Interviewer: One helical arginine of the target, a FeoC-type helix-turn-helix transcriptional regulator from Coxiellaceae, meets both chains of this antibody Fv.

The target reads: MLLSLKDFLKKRKTISLQELTSYFCKNPQIIRCMLEHWIRKGKVSRLIIKSVSCNNNKRCQSCLSQISETYQWIDKQT

The starting antibody reads: VH: EVQLVESGGGLVQPGRSLRLSCTASGFSILMVFISWVRQAPGKGLEWVAEILPDGDEAHTEYAESVKGRFTISRDDSKSIVYLQMNSLRTEDTALYYCTRAGMLPVPSLGRSSSAIDVWGKGTTVTVSS VL: DIQMTQSPSSVSASVGDRVTITCRASQSISNYLNWYQQKPGKAPKLLIYAASTLYSGVPSRFSGSGSGTDFTLTISSLQPEDFASYFCQQNLRYPLTFGGGTKVEME

Computed backbone of the complex, before any changes:
């Protein structure tokens, strides 16, 4: 699974923890441990992405922000 | 109760081998990093080796100073982690701690971060002629 | 490898003093920095993780700050039980590395 996770992330470039746990059908803490390994190898970085959804149906704009635990593949070609 | 208990330390001559054991209780070793950290007498802490969860196969990492000489392994059915130490040198003399790194919550960020949250009492290895 | 430089190596202080310990990484480690306390003859204990998050059960007189390369552990009012050695640790990259430690001693 550790290698499958690496290959999947390499292909997708950027993916959320939620999507990873759904795809692999695993406890999020297990997925985090495996991602921690790839971070320590310099292959993956952990990001916090805020998503903002706004509703503009009146003069009062309402926005929802969500914090997403997201992982990005690091390209070694530097 | 969450606990790590080391055993197998002793006095050995340079070039000999020794196997340390770390018995885990109160948690599953399949869901966490288990590491060995050593401390030479009167010195600081040095990370030595680590074993990761990987379903059917364990994945391991080593400090450069022990690579090729030390092997970390686990017996999941017994909840034991081993450190096989071959070709021991005098600089391997230390108190060896078994550790667990948990993924701990960071409330301000809504995510988790890794840190050593469980330490054993350690087992002493002395390499001397 | 990421080297962790900790200073001072020792400090003499009295109960009630403010004690500041610094830790510097040889390259950016974001917030991948943990602090541990070790009393003589005992295993280390976790104090702070993710640079500034207090571990459960740790007194509020302990605080951590910093990001990137420069990090600080502060004890706002030293207590008798705080005389110990303190170690920082980076966990961003293998090999995982510790600072050399800071011994906090009674003056």
């Amino acid at each position: 699974m550790l290698l499958s996770l690496k290959d999947f992330l390499k292909k997708r470039k950027t993916i959320s923890l939620q999507e990873l746990t759904s795809y692999f059908c695993k406890n999020p803490q297990i997925i985090r441990c495996m991602l921690e390994h790839w971070i320590r190898k310099g292959k993956v970085s952990r990001l916090i992405i805020k998503s903002v959804s706004c509703n503009n149906n009146k003069r009062c704009q309402s926005c929802l922000s969500q914090i997403s635990e997201t992982y990005q593949w690091i390209d070694k070609q530097t | 109760e969450v606990q790590l208990v080391e055993s197998g330390g002793g006095l050995v001559q340079p070039g000999r081998s020794l196997r340390l054991s770390c018995t885990a209780s109160g948690f599953s070793i399949l869901m966490v990093f288990i590491s060995w950290v050593r401390q030479a007498p009167g010195k600081g802490l040095e990370w030595v080796a680590e074993i990761l969860p990987d379903g059917d196969e364990a994945h391991t990492e080593y400090a450069e100073s022990v690579k090729g000489r030390f092997t970390i392994s686990r017996d999941d059915s017994k909840s034991i982690v081993y450190l096989q130490m071959n070709s021991l040198r005098t600089e391997d003399t230390a108190l060896y701690y078994c550790t667990r790194a948990g993924m701990l919550p960071v409330p301000s960020l809504g995510r988790s971060s890794s840190a050593i949250d469980v330490w054993g009492k350690g087992t002493t290895v002395t390499v001397s002629s | 490898d990421i080297q962790m430089t900790q200073s001072p190596s020792s400090v003499s202080a009295s109960v009630g003093d403010r004690v500041t310990i610094t830790c510097r990484a040889s390259q950016s480690i974001s917030n991948y920095l943990n602090w541990y306390q070790q009393k003589p003859g005992k295993a280390p204990k976790l104090l702070i993780y993710a640079a500034s998050t207090l571990y459960s059960g740790v007194p509020s007189r302990f605080s951590g700050s910093g990001s990137g390369t420069d990090f600080t552990l502060t004890i706002s009012s030293l207590q008798p039980e705080d005389f110990a050695s303190y170690f920082c640790q980076q966990n961003l990259r293998y090999p995982l590395t510790f600072g050399g430690g800071t011994k906090v001693e009674m003056e």

Designer: That arginine is R40. Every structure and outcome here is a computed prediction, untested by experiment. HC and LC mark the antibody's heavy and light chains, each numbered sequentially. Each candidate is compared with the parent, the best design so far.

Interviewer: LC Y94 lies against target H37, R40 and K41, hydrogen-bonding to H37 and, backbone to backbone, to R40. True or false: LC Y94→L weakens predicted binding.

Designer: True, it becomes far weaker, and no reliable binding pose emerges. Leucine cannot make tyrosine's side-chain hydrogen bond, and its branched shape may fit poorly here.

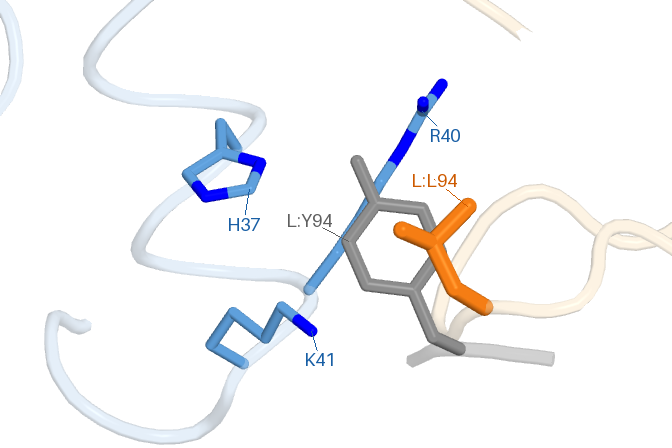
LC Y94→L, with the old side chain gray, the new one orange, and target H37, R40 and K41 blue. The close-ups each come from a single predicted structure, whose polar contacts are dashed; the text follows the consensus of the predictions, so the two can differ.

Interviewer: HC L109 rests on target I48. What's the predicted outcome of HC L109→G?

Designer: No meaningful shift. Glycine only grazes target I67, while HC R111 loses contact with target E69 and the like-charged R46. The leucine may be dispensable, or losses and gains may cancel.

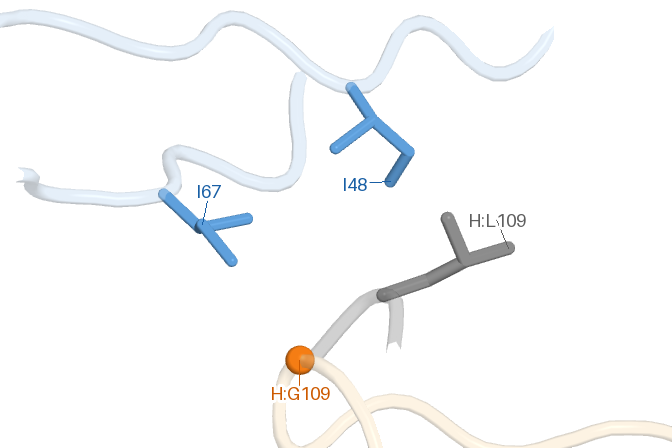
HC L109→G with target I48 and I67.

Interviewer: HC G55 has no consistent target contact. Is modelled binding diminished in HC G55→Y?

Designer: No, it is about the same. Tyrosine reaches target I30, but HC R111 leaves target I48, possibly an even trade.

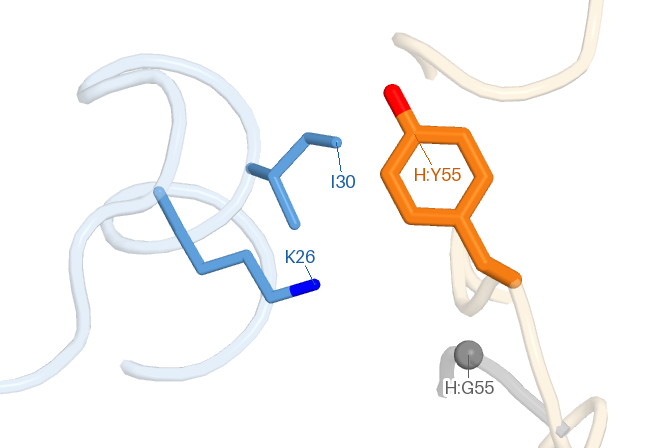
HC G55→Y with target K26 and I30.

Interviewer: HC S114 sits against target E36 and hydrogen-bonds to R40. True or false: HC S114→R is expected to weaken binding.

Designer: True, greatly. The complex cannot be placed with confidence. A long, positive side chain probably crowds this spot and repels target R40.

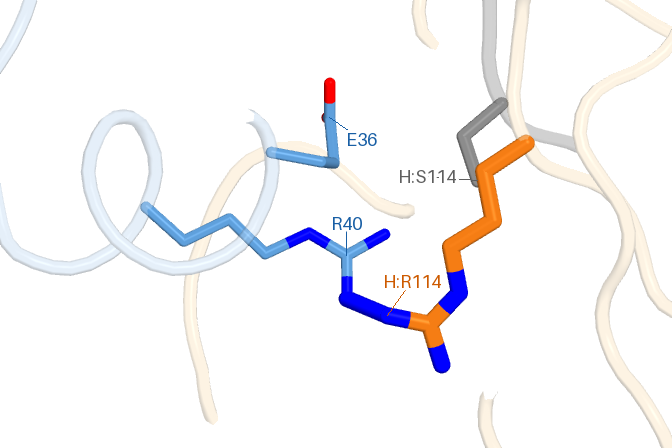
HC S114→R with target E36 and R40.

Interviewer: HC M103, in CDR-H3, contacts target R32 and C33, and its backbone hydrogen-bonds to Q29. What's the computed outcome of HC M103→R?

Designer: A large reduction in binding, with no dependable pose. Neutral methionine can lie along target R32, where another arginine would likely be repelled.

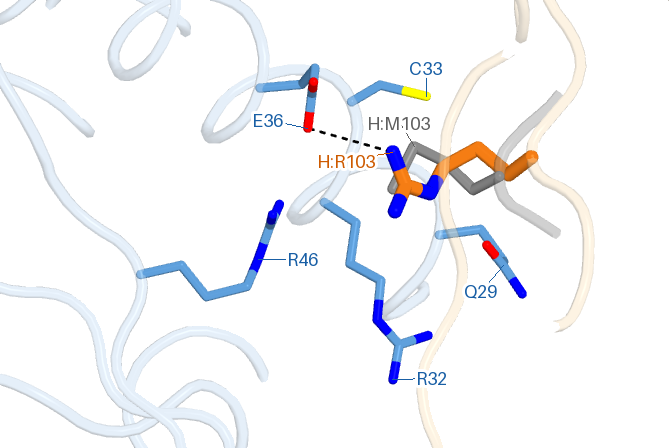
HC M103→R with target Q29, R32, C33, E36 and R46.

Interviewer: LC N91 just brushes target E36 and R40. Is predicted binding diminished in LC N91→W?

Designer: Yes, sharply, and the bound arrangement becomes uncertain. There is probably too little room for tryptophan's double ring.

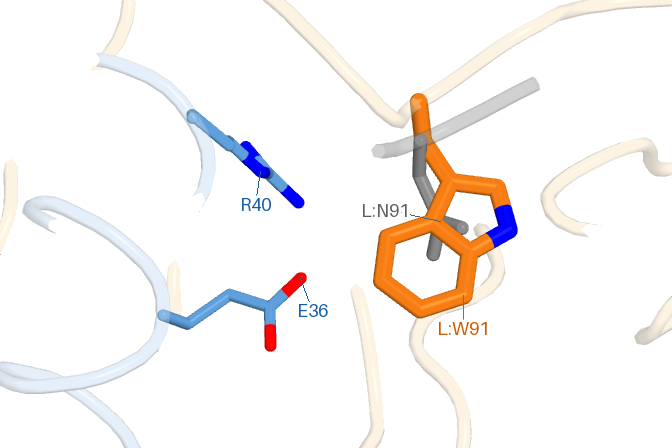
LC N91→W with target E36 and R40.

Interviewer: LC L96 leans on target R40. True or false: LC L96→W weakens modelled binding.

Designer: True, by a wide margin, leaving no trustworthy pose. Tryptophan can stack on arginine, but here its bulk may disrupt the fit around target R40.

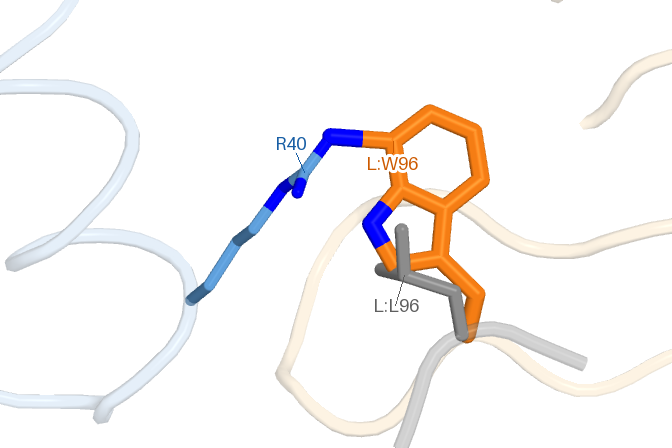
LC L96→W with target R40.

Interviewer: HC V32 skims target C33. What's the expected outcome of HC V32→I?

Designer: No real change, so the starting design remains the parent. Isoleucine also skims C33, while HC F33 gains contact with target H37, and HC H59 with target L3. This position seems too marginal for an added carbon to matter.

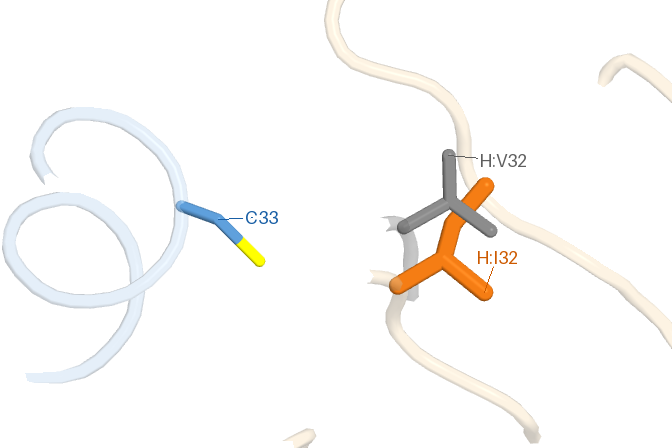
HC V32→I with target C33.

Interviewer: HC R111 touches target I48, E69 and the similarly positive R46. Is computed binding diminished in HC R111→T?

Designer: No, it is greatly enhanced, and this candidate becomes the parent. Threonine keeps the I48 contact and hydrogen-bonds to E69. HC S112 gains a hydrogen bond to target R32, HC F33 meets target H37, and HC H59 meets target L3.

Relief of charge repulsion probably helps. But HC L109→G also separated those charges without benefit, so the new hydrogen bonds may matter too.

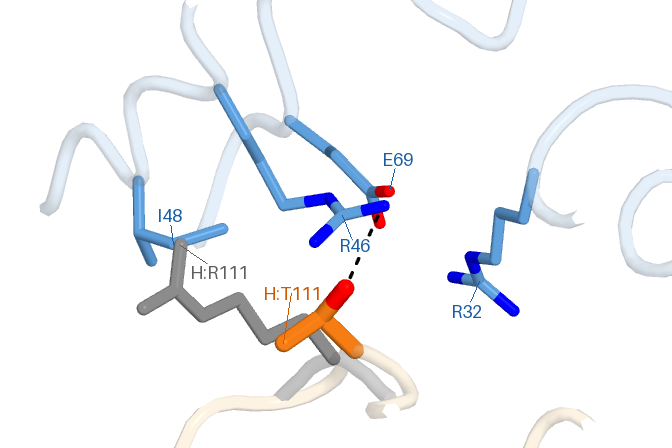
HC R111→T with target R32, R46, I48 and E69.

Interviewer: HC M31, in CDR-H1, rests on target I30. True or false: HC M31→Y weakens predicted binding.

Designer: False, it becomes stronger, and the mutation is carried forward. Tyrosine spans target M1, I30 and M34, so its broad ring likely covers this hydrophobic patch better.

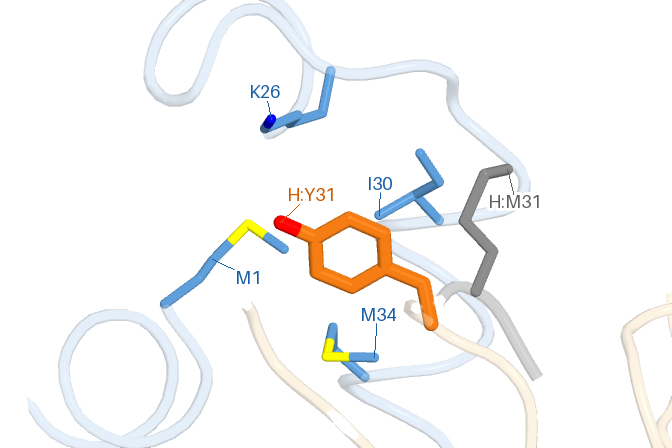
HC M31→Y with target M1, K26, I30 and M34.

Interviewer: HC G110 lightly touches target R32, I67 and E69. What's the modelled outcome of HC G110→D?

Designer: No appreciable shift, so the parent stays. Aspartate settles against target I67, a nonpolar partner that presumably offers its charge little.

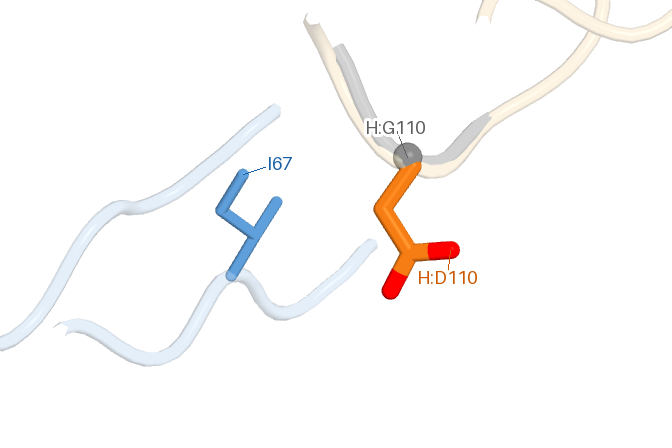
HC G110→D with target I67.

Interviewer: HC Y31 now covers target M1, I30 and M34. Is expected binding diminished in HC Y31→L?

Designer: Yes, diminished, so tyrosine stays. Leucine reaches only I30, while HC L52 loses target M34 and HC D54 stops resting on target M1. Like methionine, it seems to lack the breadth for this patch.

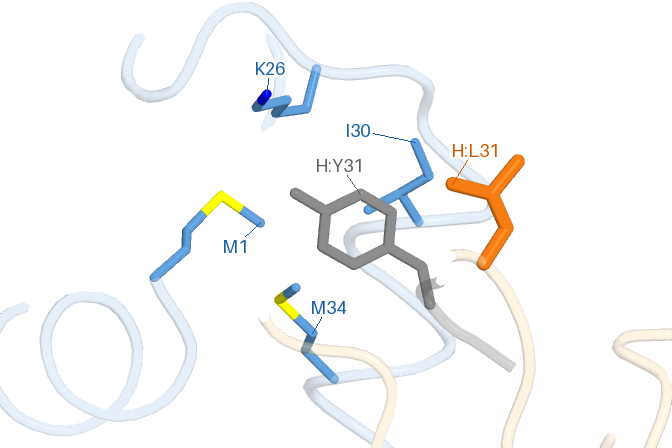
HC Y31→L with target M1, K26, I30 and M34.

Interviewer: HC S28 makes no lasting target contact. True or false: HC S28→T weakens computed binding.

Designer: False; it hardly shifts, and the parent is kept. Threonine also stays clear of the target, which probably explains why.

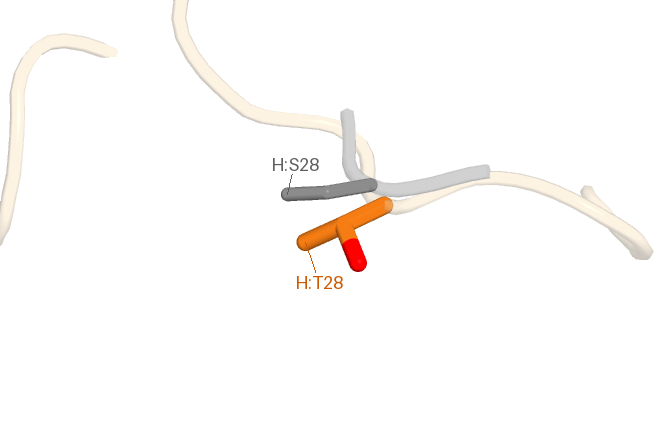
HC S28→T, with no target residue near enough to draw.

Interviewer: LC Y94 still contacts target H37, R40 and K41, with hydrogen bonds to H37 and the R40 backbone. What's the predicted outcome of LC Y94→S?

Designer: A reduction, so tyrosine is retained. Serine keeps only the backbone bond. HC E61 loses target H37, and HC D54 trades packing against target M34 for L2. Both replacements suggest that the ring and its hydroxyl matter. Leucine cost more, though in a different parent, so nonpolar bulk seems no substitute.

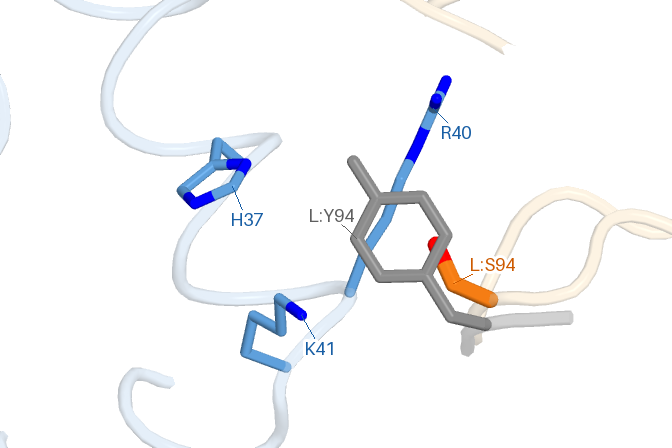
LC Y94→S with target H37, R40 and K41.

Interviewer: HC P53, in CDR-H2, only grazes target M34 in this parent. Is modelled binding diminished in HC P53→H?

Designer: No, it is enhanced, making this the new parent. Histidine also just grazes M34, so its own contacts don't explain the gain. Nearby, HC Y31 now hydrogen-bonds to target K26, and HC D56 to the backbone of target M1, while HC D54 shifts its packing from target M34 to L2. Replacing rigid proline may let the loop settle better.

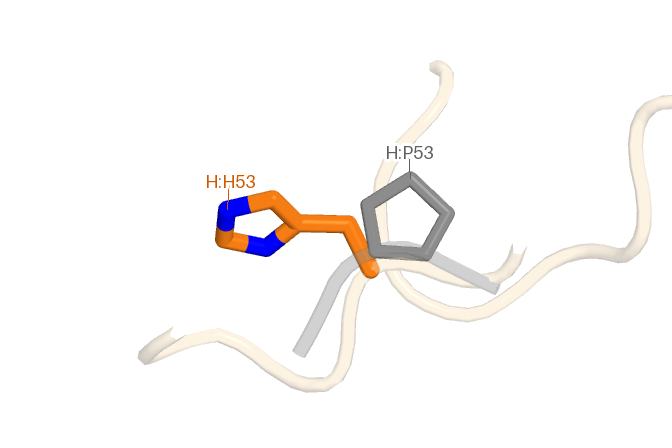
HC P53→H, with no target residue near enough to draw.

Interviewer: Which candidate comes out best overall?

Designer: HC M31→Y/P53→H/R111→T, which is predicted to bind far better than the starting design.

Its sequence is: VH: EVQLVESGGGLVQPGRSLRLSCTASGFSILYVFISWVRQAPGKGLEWVAEILHDGDEAHTEYAESVKGRFTISRDDSKSIVYLQMNSLRTEDTALYYCTRAGMLPVPSLGTSSSAIDVWGKGTTVTVSS VL: DIQMTQSPSSVSASVGDRVTITCRASQSISNYLNWYQQKPGKAPKLLIYAASTLYSGVPSRFSGSGSGTDFTLTISSLQPEDFASYFCQQNLRYPLTFGGGTKVEME

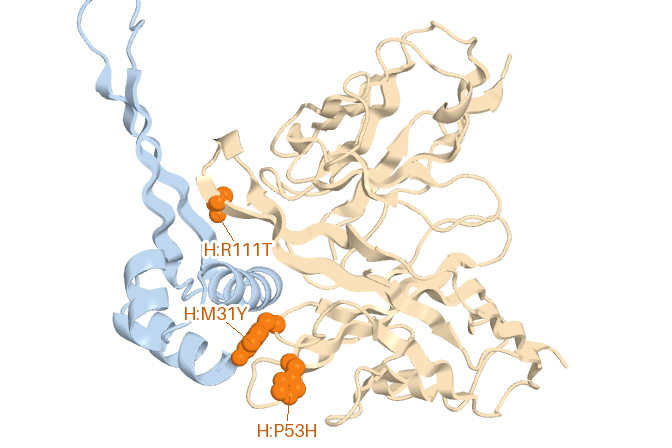
The whole final complex, with the target pale blue, the antibody pale orange, and the side chains of HC M31→Y/P53→H/R111→T as orange spheres.

Interviewer: What does this target want from a binder?

Designer: The predictions favor a close fit around target R40: a salt bridge from HC E50, a hydrogen bond from small HC S114, and packing from HC F33 and LC L96. Alongside, they favor tyrosine at LC 94 against target H37, R40 and K41, with acidic HC E61 pairing with that lysine.

Further out, they prefer neutral methionine at HC 103 along target R32 and C33, small polar threonine at HC 111 by target I48 and E69, and a broad tyrosine ring at HC 31 over target M1, I30 and M34. Histidine is favored over proline at HC 53, in the loop where HC D54 and D56 hydrogen-bond to the target's N-terminal backbone.

They argue against arginine facing the target's own arginines, tryptophan at LC 91 or 96, and giving up the tyrosine at HC 31 or LC 94.